Target, an NAD(P)-binding domain-containing protein from Exiguobacterium: MQIGLIGLGKMGYNLALNLSDHGHDVVGTDAGNVEATSKFEIVPTLEDVIAQLETPRVVWAMVPAGDITEAVLAELLEKLEPGDIVIDGGNSNYKLSVARAEQFSAKGIAFFDCGTSGG

Starting binder, a 91-residue minibinder: SSKREFYLNQPNPDTKLKSRATLNDDGSLEVEITATNKDGEERVQEYEIDPKTKEITVTKDPEDDEEFKEIFKGSAGVRKILMRLLFDIMQ

Predicted starting complex, target first:
């Protein structure tokens, strides 16, 4: 399936490779310099990622929690459409995740947070 | 690791959906979805993903409560999409 991936640090880049190796079509972006690859497409901006995705869009944020995550989610909330899906993989604070879910839900956008548990 | 766990939560002020995925030694993925209503009552739905076909099978489904049936229906299509993504990345 087609997946937008925001944040290509070590974890995000490895996620993009893993998804690509399993036959998913990944379009990624990062604010910094990122190593080019033939396995998935890297575009300059979050807006460019959204422009390439067909609806319903699946967008996975893999950026550090805090101000960076807030900026990414605010742009996604502005630019995504009803039926789209957002996954926050940045280990954000629980009370912030509830507030974000309310905002996305009001616009008909599905919001999930994700991570690993210790067992 | 044969026991990697991954979670997807759908935060909601009225109901909470927590998903926990466990990769088995045979490559199958078990997914446990726990719904909690406003009163703190819980119900569990379970799925298994076949390692070859990627087919998603319900292995436990609460049958006796219309409120929880509705809660589990509310994002089932989206959750199936995400279960398949989880299956791939956990291999």
């Amino acid at each position: 399936m087609q997946i937008g991936l925001i944040g290509l640090g070590k974890m995000g880049y490895n996620l993009a490779l893993n998804l690509s190796d399993h036959g998913h079509d990944v379009v990624g972006t990062d604010a910094g310099n990122v190593e080019a690859t033939s396995k998935f497409e890297i575009v300059p901006t979050l807006e460019d990622v959204i422009a390439q995705l067909e609806t319903p869009r699946v967008v996975w944020a893999m950026v550090p929690a805090g101000d960076i995550t807030e900026a990414v989610l605010a742009e996604l909330l502005e630019k995504l459409e009803p039926g789209d899906i957002v996954i926050d993989g940045g280990n954000s604070n629980y009370k912030l995740s509830v507030a974000r879910a309310e905002q996305f839900s009001a616009k008909g956008i599905a919001f999930f947070d994700c991570g690993t548990s210790g067992g | 690791s044969s026991k990697r766990e991954f979670y997807l939560n759908q935060p909601n002020p009225d109901t909470k959906l927590k998903s926990r995925a466990t990769l088995n030694d045979d490559g199958s993925l078990e997914v446990e979805i726990t719904a909690t209503n406003k009163d703190g009552e819980e119900r569990v739905q379970e799925y298994e993903i076949d390692p070859k076909t990627k087919e998603i099978t319900v292995t436990k489904d609460p049958e006796d409560d219309e409120e929880f049936k509705e809660i589990f229906k509310g994002s089932a299509g989206v959750r199936k999409i995400l279960m398949r993504l989880l299956f791939d990345i956990m291999q």

The site had two parts. The binder's first strand ran along target residues F111 to S117, pairing with their backbone, and reached the target helix bearing S97, V98, A101 and E102. The binder's second helix lay against a largely nonpolar surface formed by target M1, I3, L15, L19, I85, I87 and F112, bordered by N18, H22 and H24. All structures here were computed, and every statement about binding rests on a prediction for the modelled interface, not on a measurement.

The first step made the change E5K in the binder's first strand, where the glutamate had formed a hydrogen bond to target S117. This was expected to enhance affinity, and the design became the running best. K5 joined S117 backbone to backbone, while binder F6 lost contact with target C114 and G115. The benefit may have come from extending the strand pairing, since the lysine side chain showed no partner of its own.

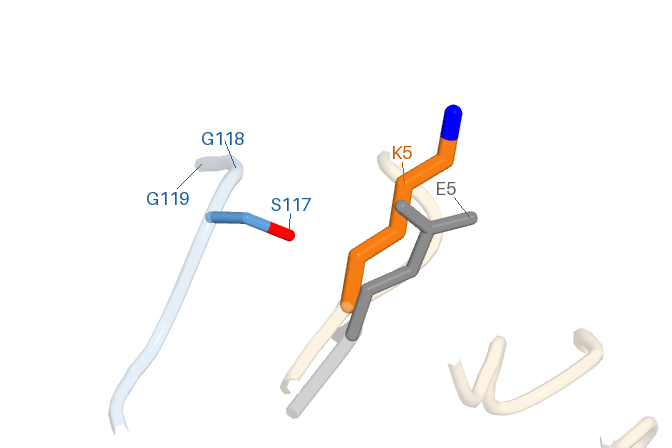
E5K beside target S117, G118 and G119, with the old side chain in gray, the new one in orange and target residues in blue, as in all the close-ups. Throughout, dashed lines are the polar contacts of just the one model drawn; the description keeps to bonds found in a majority of the models.

Step 2 tested D88A in the second helix. The aspartate had rested against target H22 and shared a backbone hydrogen bond with it. Predicted binding diminished sharply. A88 touched H24 but not H22, and although binder I89 gained target W60, binder P13, V78 and I81 lost target V98, I85 and M1, respectively. A carboxylate can accept hydrogen bonds from histidines, so removing it may have unsettled the helix.

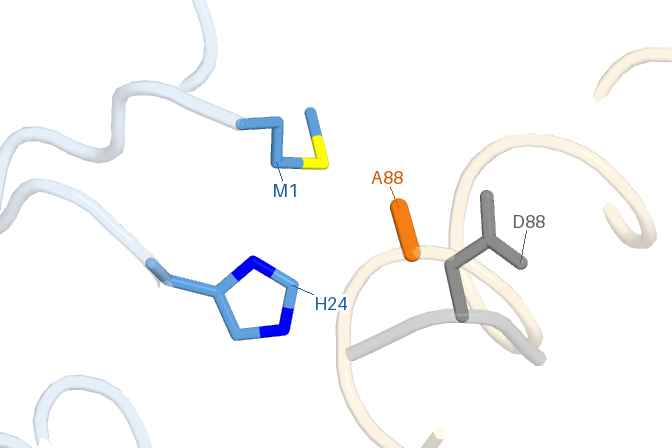
D88A near target M1 and H24, with the old binder laid onto the new pose.

In step 3, R4M replaced a loop arginine that preceded the first strand and had no lasting contact with the target. The change was expected to reduce affinity greatly. M4 found no partner either, and the only addition was a contact between binder L8 and target C114. The contacts did not explain the loss.

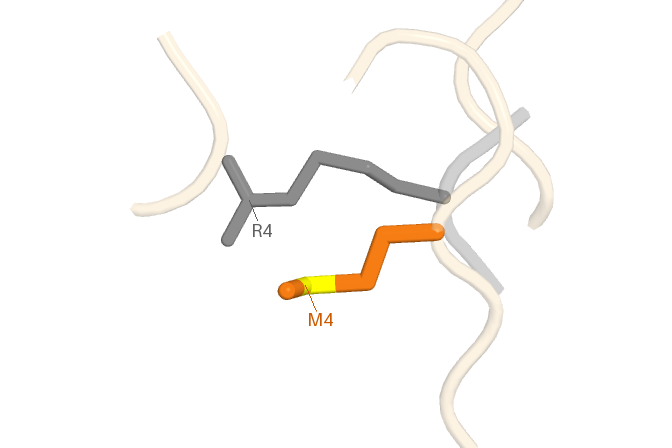
R4M, with no target residue near enough to be drawn.

Step 4 introduced Y7E in the first strand. The tyrosine had lain across target D113, C114, G115 and T116, with a main-chain hydrogen bond to G115. A large reduction in affinity was expected. E7 kept the hydrogen bond but none of the packing, though binder L8 reached target C114. Glycine leaves the backbone exposed for a flat ring to cover, which glutamate probably could not do, and its charge may also have been unwelcome near D113.

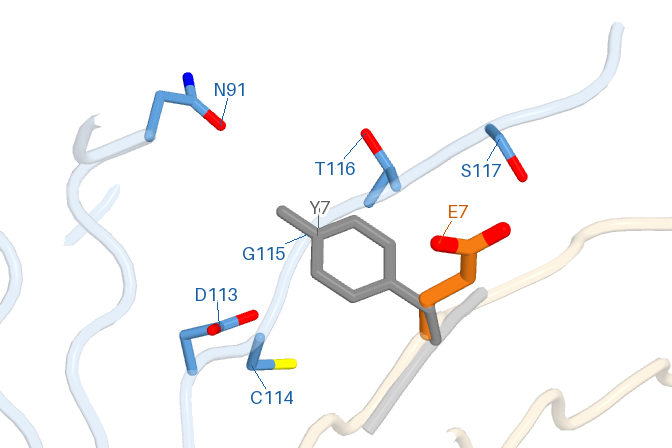
Y7E with target N91 and D113 through S117.

G77Y, in step 5, put a tyrosine into the second helix in place of a glycine that had no persistent target contact. Binding was predicted to diminish severely, and the complex could not be modelled reliably. There may have been no room for a ring, either within the binder or against the target, but the uncertain structure left this open.

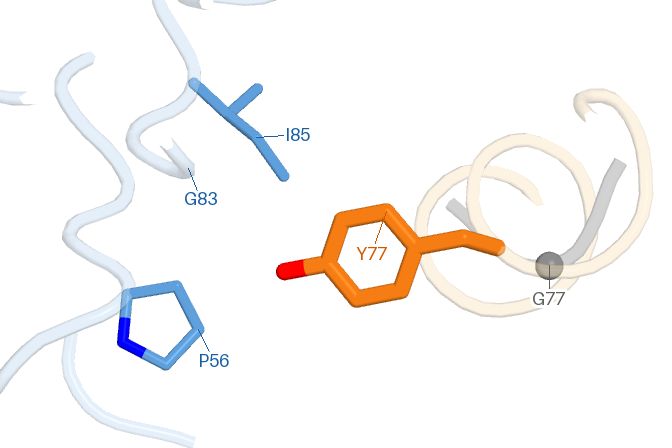
G77Y near target P56, G83 and I85.

Step 6 made I89Y near the binder's C-terminus, where the isoleucine had nestled against target L15, N18 and L19 and made a backbone hydrogen bond with N18. This was expected to reduce affinity substantially. Y89 retained L15 and the hydrogen bond but lost the packing against N18 and L19. New contacts from binder L82 to target I85 and from binder Q91 to target H22 did not compensate. The spot probably suited a compact aliphatic group better than a long, polar-tipped ring.

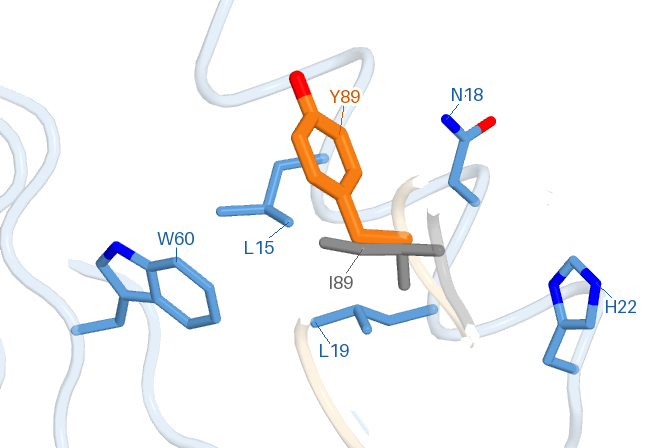
I89Y among target L15, N18, L19, H22 and W60.

Step 7 tried P11S in the first strand, replacing a proline that touched target S97, V98, A101 and F111. Predicted binding was essentially unchanged, and the serine was not carried forward. S11 touched only V98, which binder P13 no longer reached. Despite its broad footprint, the proline apparently contributed little that serine could not supply.

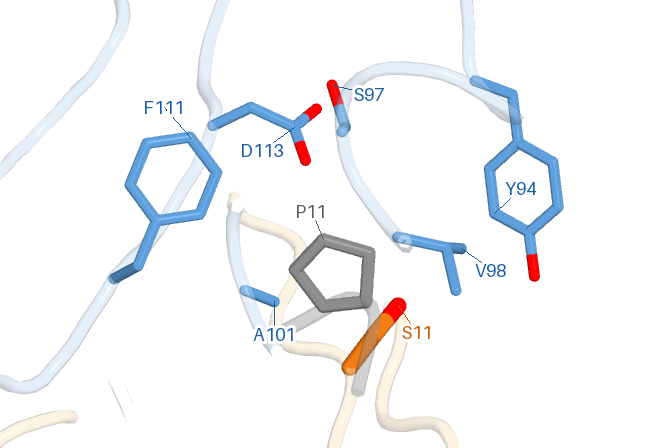
P11S with target Y94, S97, V98, A101, F111 and D113.

Step 8 applied Y7M to the tyrosine that covered target D113 through T116 and paired with G115. The substitution was predicted to diminish binding markedly. Like glutamate, methionine preserved only the main-chain bond to G115, although binder L8 gained target C114 and binder L82 gained target I85. Because methionine is neutral, the shared loss suggested that the missing ring mattered more than charge.

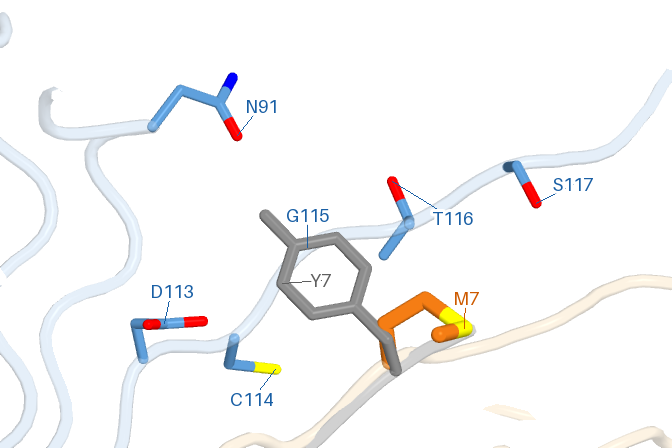
Y7M with target N91 and D113 through S117.

In step 9, L82H altered a second-helix leucine that sat against target I87 and F112. Expected affinity fell steeply, and no trustworthy arrangement of the two proteins emerged. Burying a polar imidazole among nonpolar side chains without a hydrogen-bond partner is generally costly, which plausibly accounted for the result.

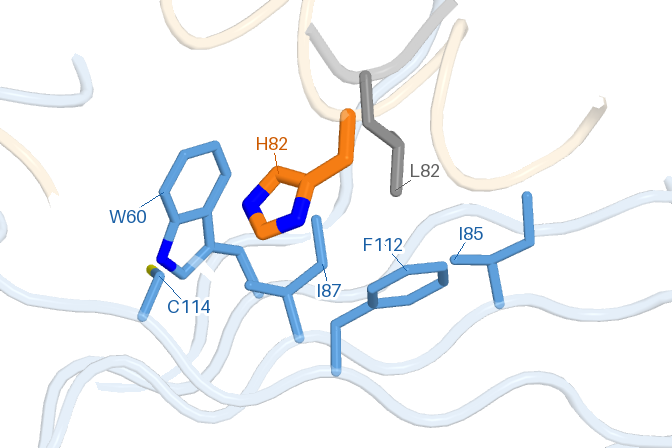
L82H among target W60, I85, I87, F112 and C114.

Step 10 examined N12M in the first strand, where the asparagine only grazed target A101. It was expected to reduce affinity. M12 brushed V98 instead, without forming any substantial contact. A long nonpolar side chain may have been left mostly exposed, though such faint contacts offered little explanation.

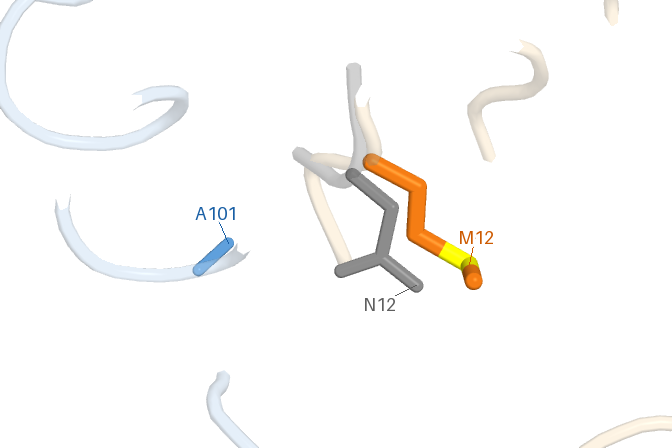
N12M beside target A101.

Y7W followed in step 11, exchanging the tyrosine that lay over target D113 through T116 for a larger aromatic residue. Binding was predicted to diminish greatly. Yet W7 kept all the tyrosine's contacts, including the G115 hydrogen bond, and added target N91, so lost contacts could not explain the result. Taken with Y7E and Y7M, it suggested a need for tyrosine's particular size and shape, or perhaps its hydroxyl.

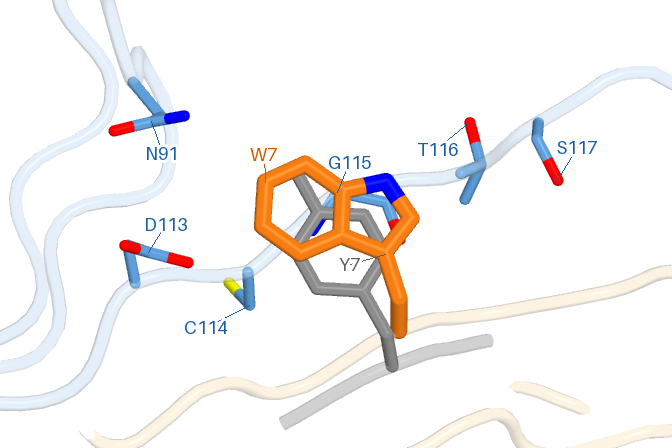
Y7W with target N91 and D113 through S117.

Step 12 made I89N at the isoleucine that met target L15, N18 and L19. A heavy reduction in affinity was expected. N89 kept L15 and the backbone bond to N18 and added another hydrogen bond to N18, while binder Q91 reached target H22. As with tyrosine, however, the packing against N18 and L19 disappeared. The added polar interaction was apparently a poor trade for isoleucine's nonpolar fit.

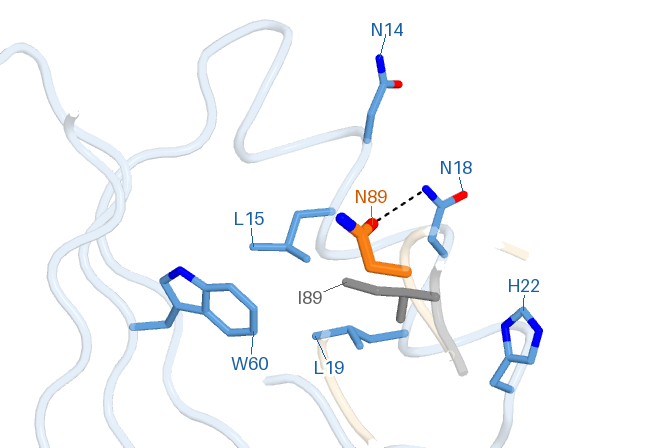
I89N among target N14, L15, N18, L19, H22 and W60.

In step 13, F6M replaced a first-strand phenylalanine whose only contact in the running best was target T116. The change was predicted to boost binding, and it joined E5K in the new running best. M6 touched both G115 and T116, and binder L8 and L86 each gained target C114. The slimmer, flexible methionine probably let the strand and helix settle together around that cysteine.

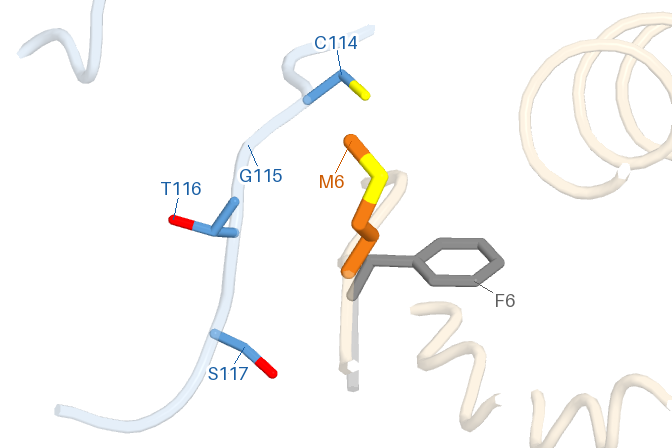
F6M with target C114, G115, T116 and S117.

Step 14 tested R4M on this new background, in which the loop arginine still had no stable target partner. Affinity was again expected to be reduced, though less severely than before. M4 made no lasting contact, and binder L86 lost target W60 and C114. The two results hinted that the arginine acted indirectly, through its charge or the binder's own conformation.

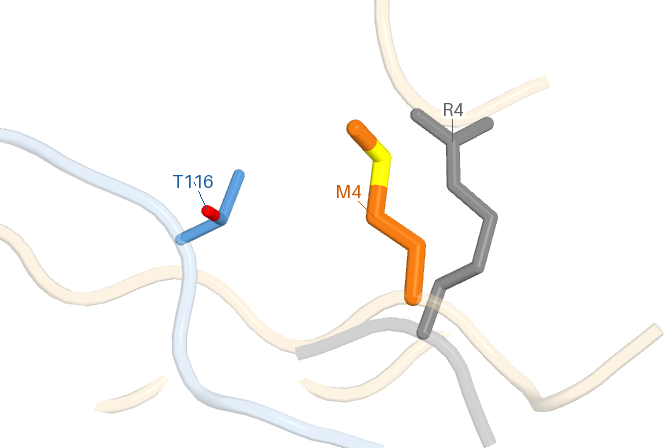
R4M near target T116.

Step 15 introduced Q10R at a first-strand glutamine that leaned on target F112. Predicted binding diminished. R10 still touched F112, but binder R79 no longer did. The new arginine may have crowded or repelled the one already beside that ring.

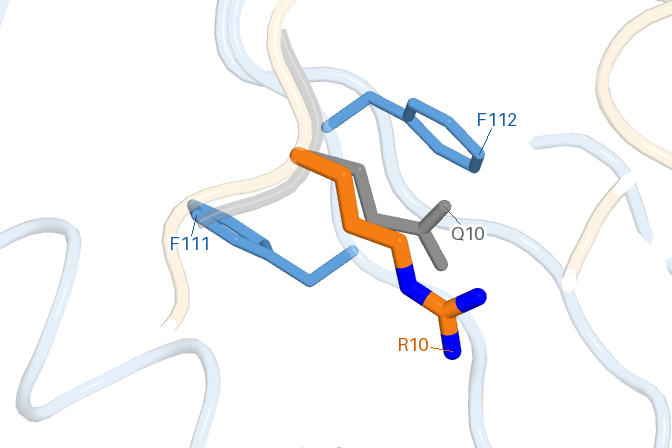
Q10R beside target F111 and F112.

R84K, in step 16, changed a second-helix arginine that made no regular contact with the target. Expected affinity stayed about the same, and the running best was retained. K84 also stayed clear of the target, consistent with an exposed position where either positive side chain would serve.

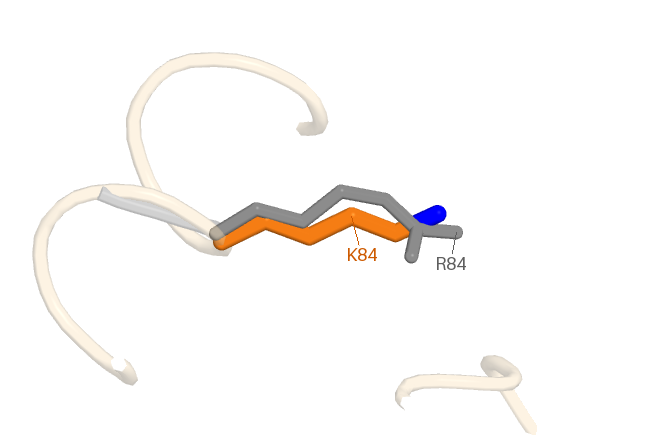
R84K, with no target residue near enough to be drawn.

Step 17 made N12T in the first strand, where the asparagine now had no consistent target contact. No appreciable effect on binding was predicted, and the change was not kept. T12 skimmed target V98, and binder P11 lost target A101. Compared with the earlier methionine, this suggested that small polar residues were better tolerated at this edge.

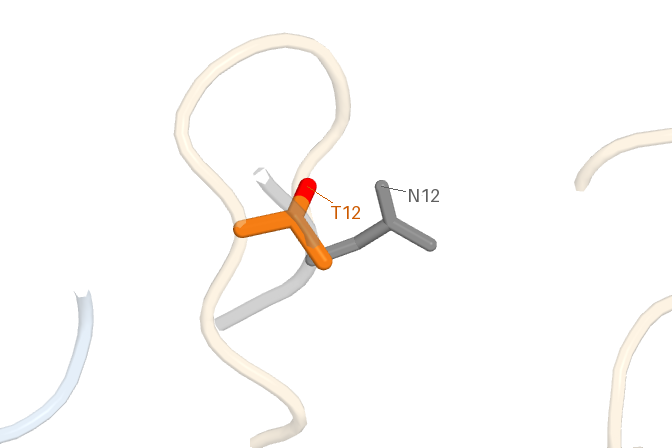
N12T, with no target residue near enough to be drawn.

Step 18 tried S2D in the N-terminal loop, at a serine with no sustained target contact. The change was expected to leave affinity much as it was, so the running best stood. D2 lightly touched target S117 and binder N9 added packing against target D113, while binder L86 lost target W60 and C114. These shifts may have offset one another or simply mattered little.

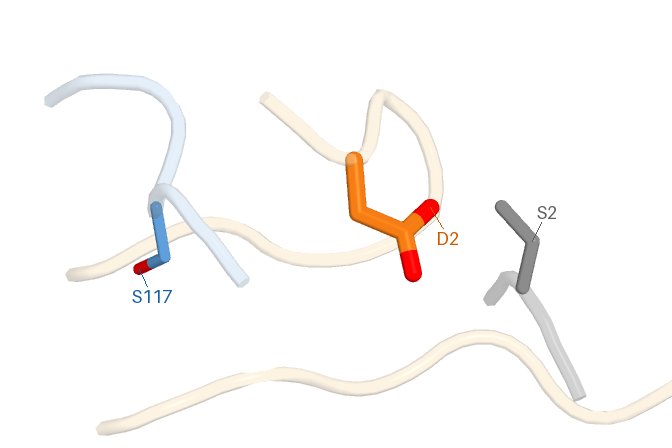
S2D near target S117, with the old binder laid onto the new pose.

In step 19, D88V replaced the second-helix aspartate, which lay against target H22, shared a backbone hydrogen bond with it and also hydrogen-bonded to H24. Binding was predicted to diminish drastically, and the binder could not be placed with any certainty. Valine, like alanine, offers the histidines no polar side-chain partner, which probably underlay both losses. Its branching is also unfavorable in a helix.

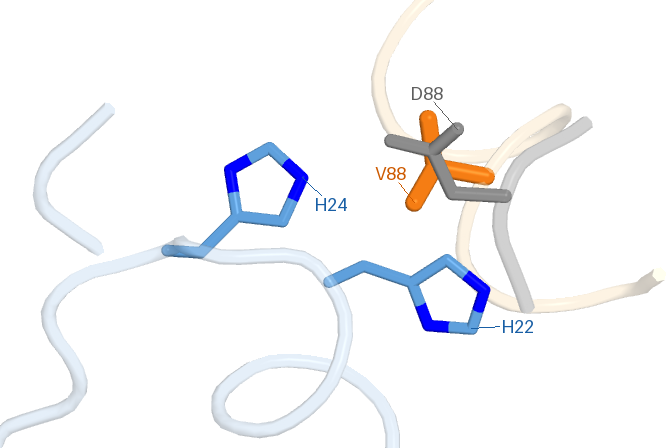
D88V beside target H22 and H24.

The best design overall carried E5K and F6M. Its interface was modelled with confidence, and it was expected to have much higher affinity than the starting binder.

Final binder: SSKRKMYLNQPNPDTKLKSRATLNDDGSLEVEITATNKDGEERVQEYEIDPKTKEITVTKDPEDDEEFKEIFKGSAGVRKILMRLLFDIMQ

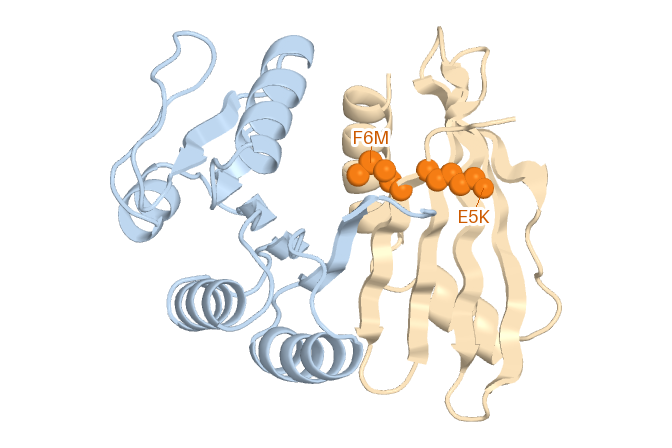
The whole final complex, with the target in pale blue, the binder in pale orange and the side chains changed by E5K and F6M as orange spheres.

For this target, the predictions favored a binder strand paired through K5, Y7 and N9 with the backbone of target S117, G115 and D113. They preferred flexible methionine to phenylalanine at binder position 6, and tyrosine at position 7 over the acidic, aliphatic and larger aromatic alternatives tested. On the binder helix, they favored leucine at 82 against target I85, I87 and F112, isoleucine at 89 against target L15 and L19, and aspartate at 88 beside target H22 and H24. Binder L8, V78, I81, L85 and L86 completed the nonpolar face but were not varied.

The predictions argued against polar replacements at binder positions 82 and 89, nonpolar ones at 88, a bulky ring at 77, arginine at 10, and methionine at 4 or 12. They were indifferent to S2D, P11S, N12T and R84K, which marked those positions as the likeliest to tolerate modest changes.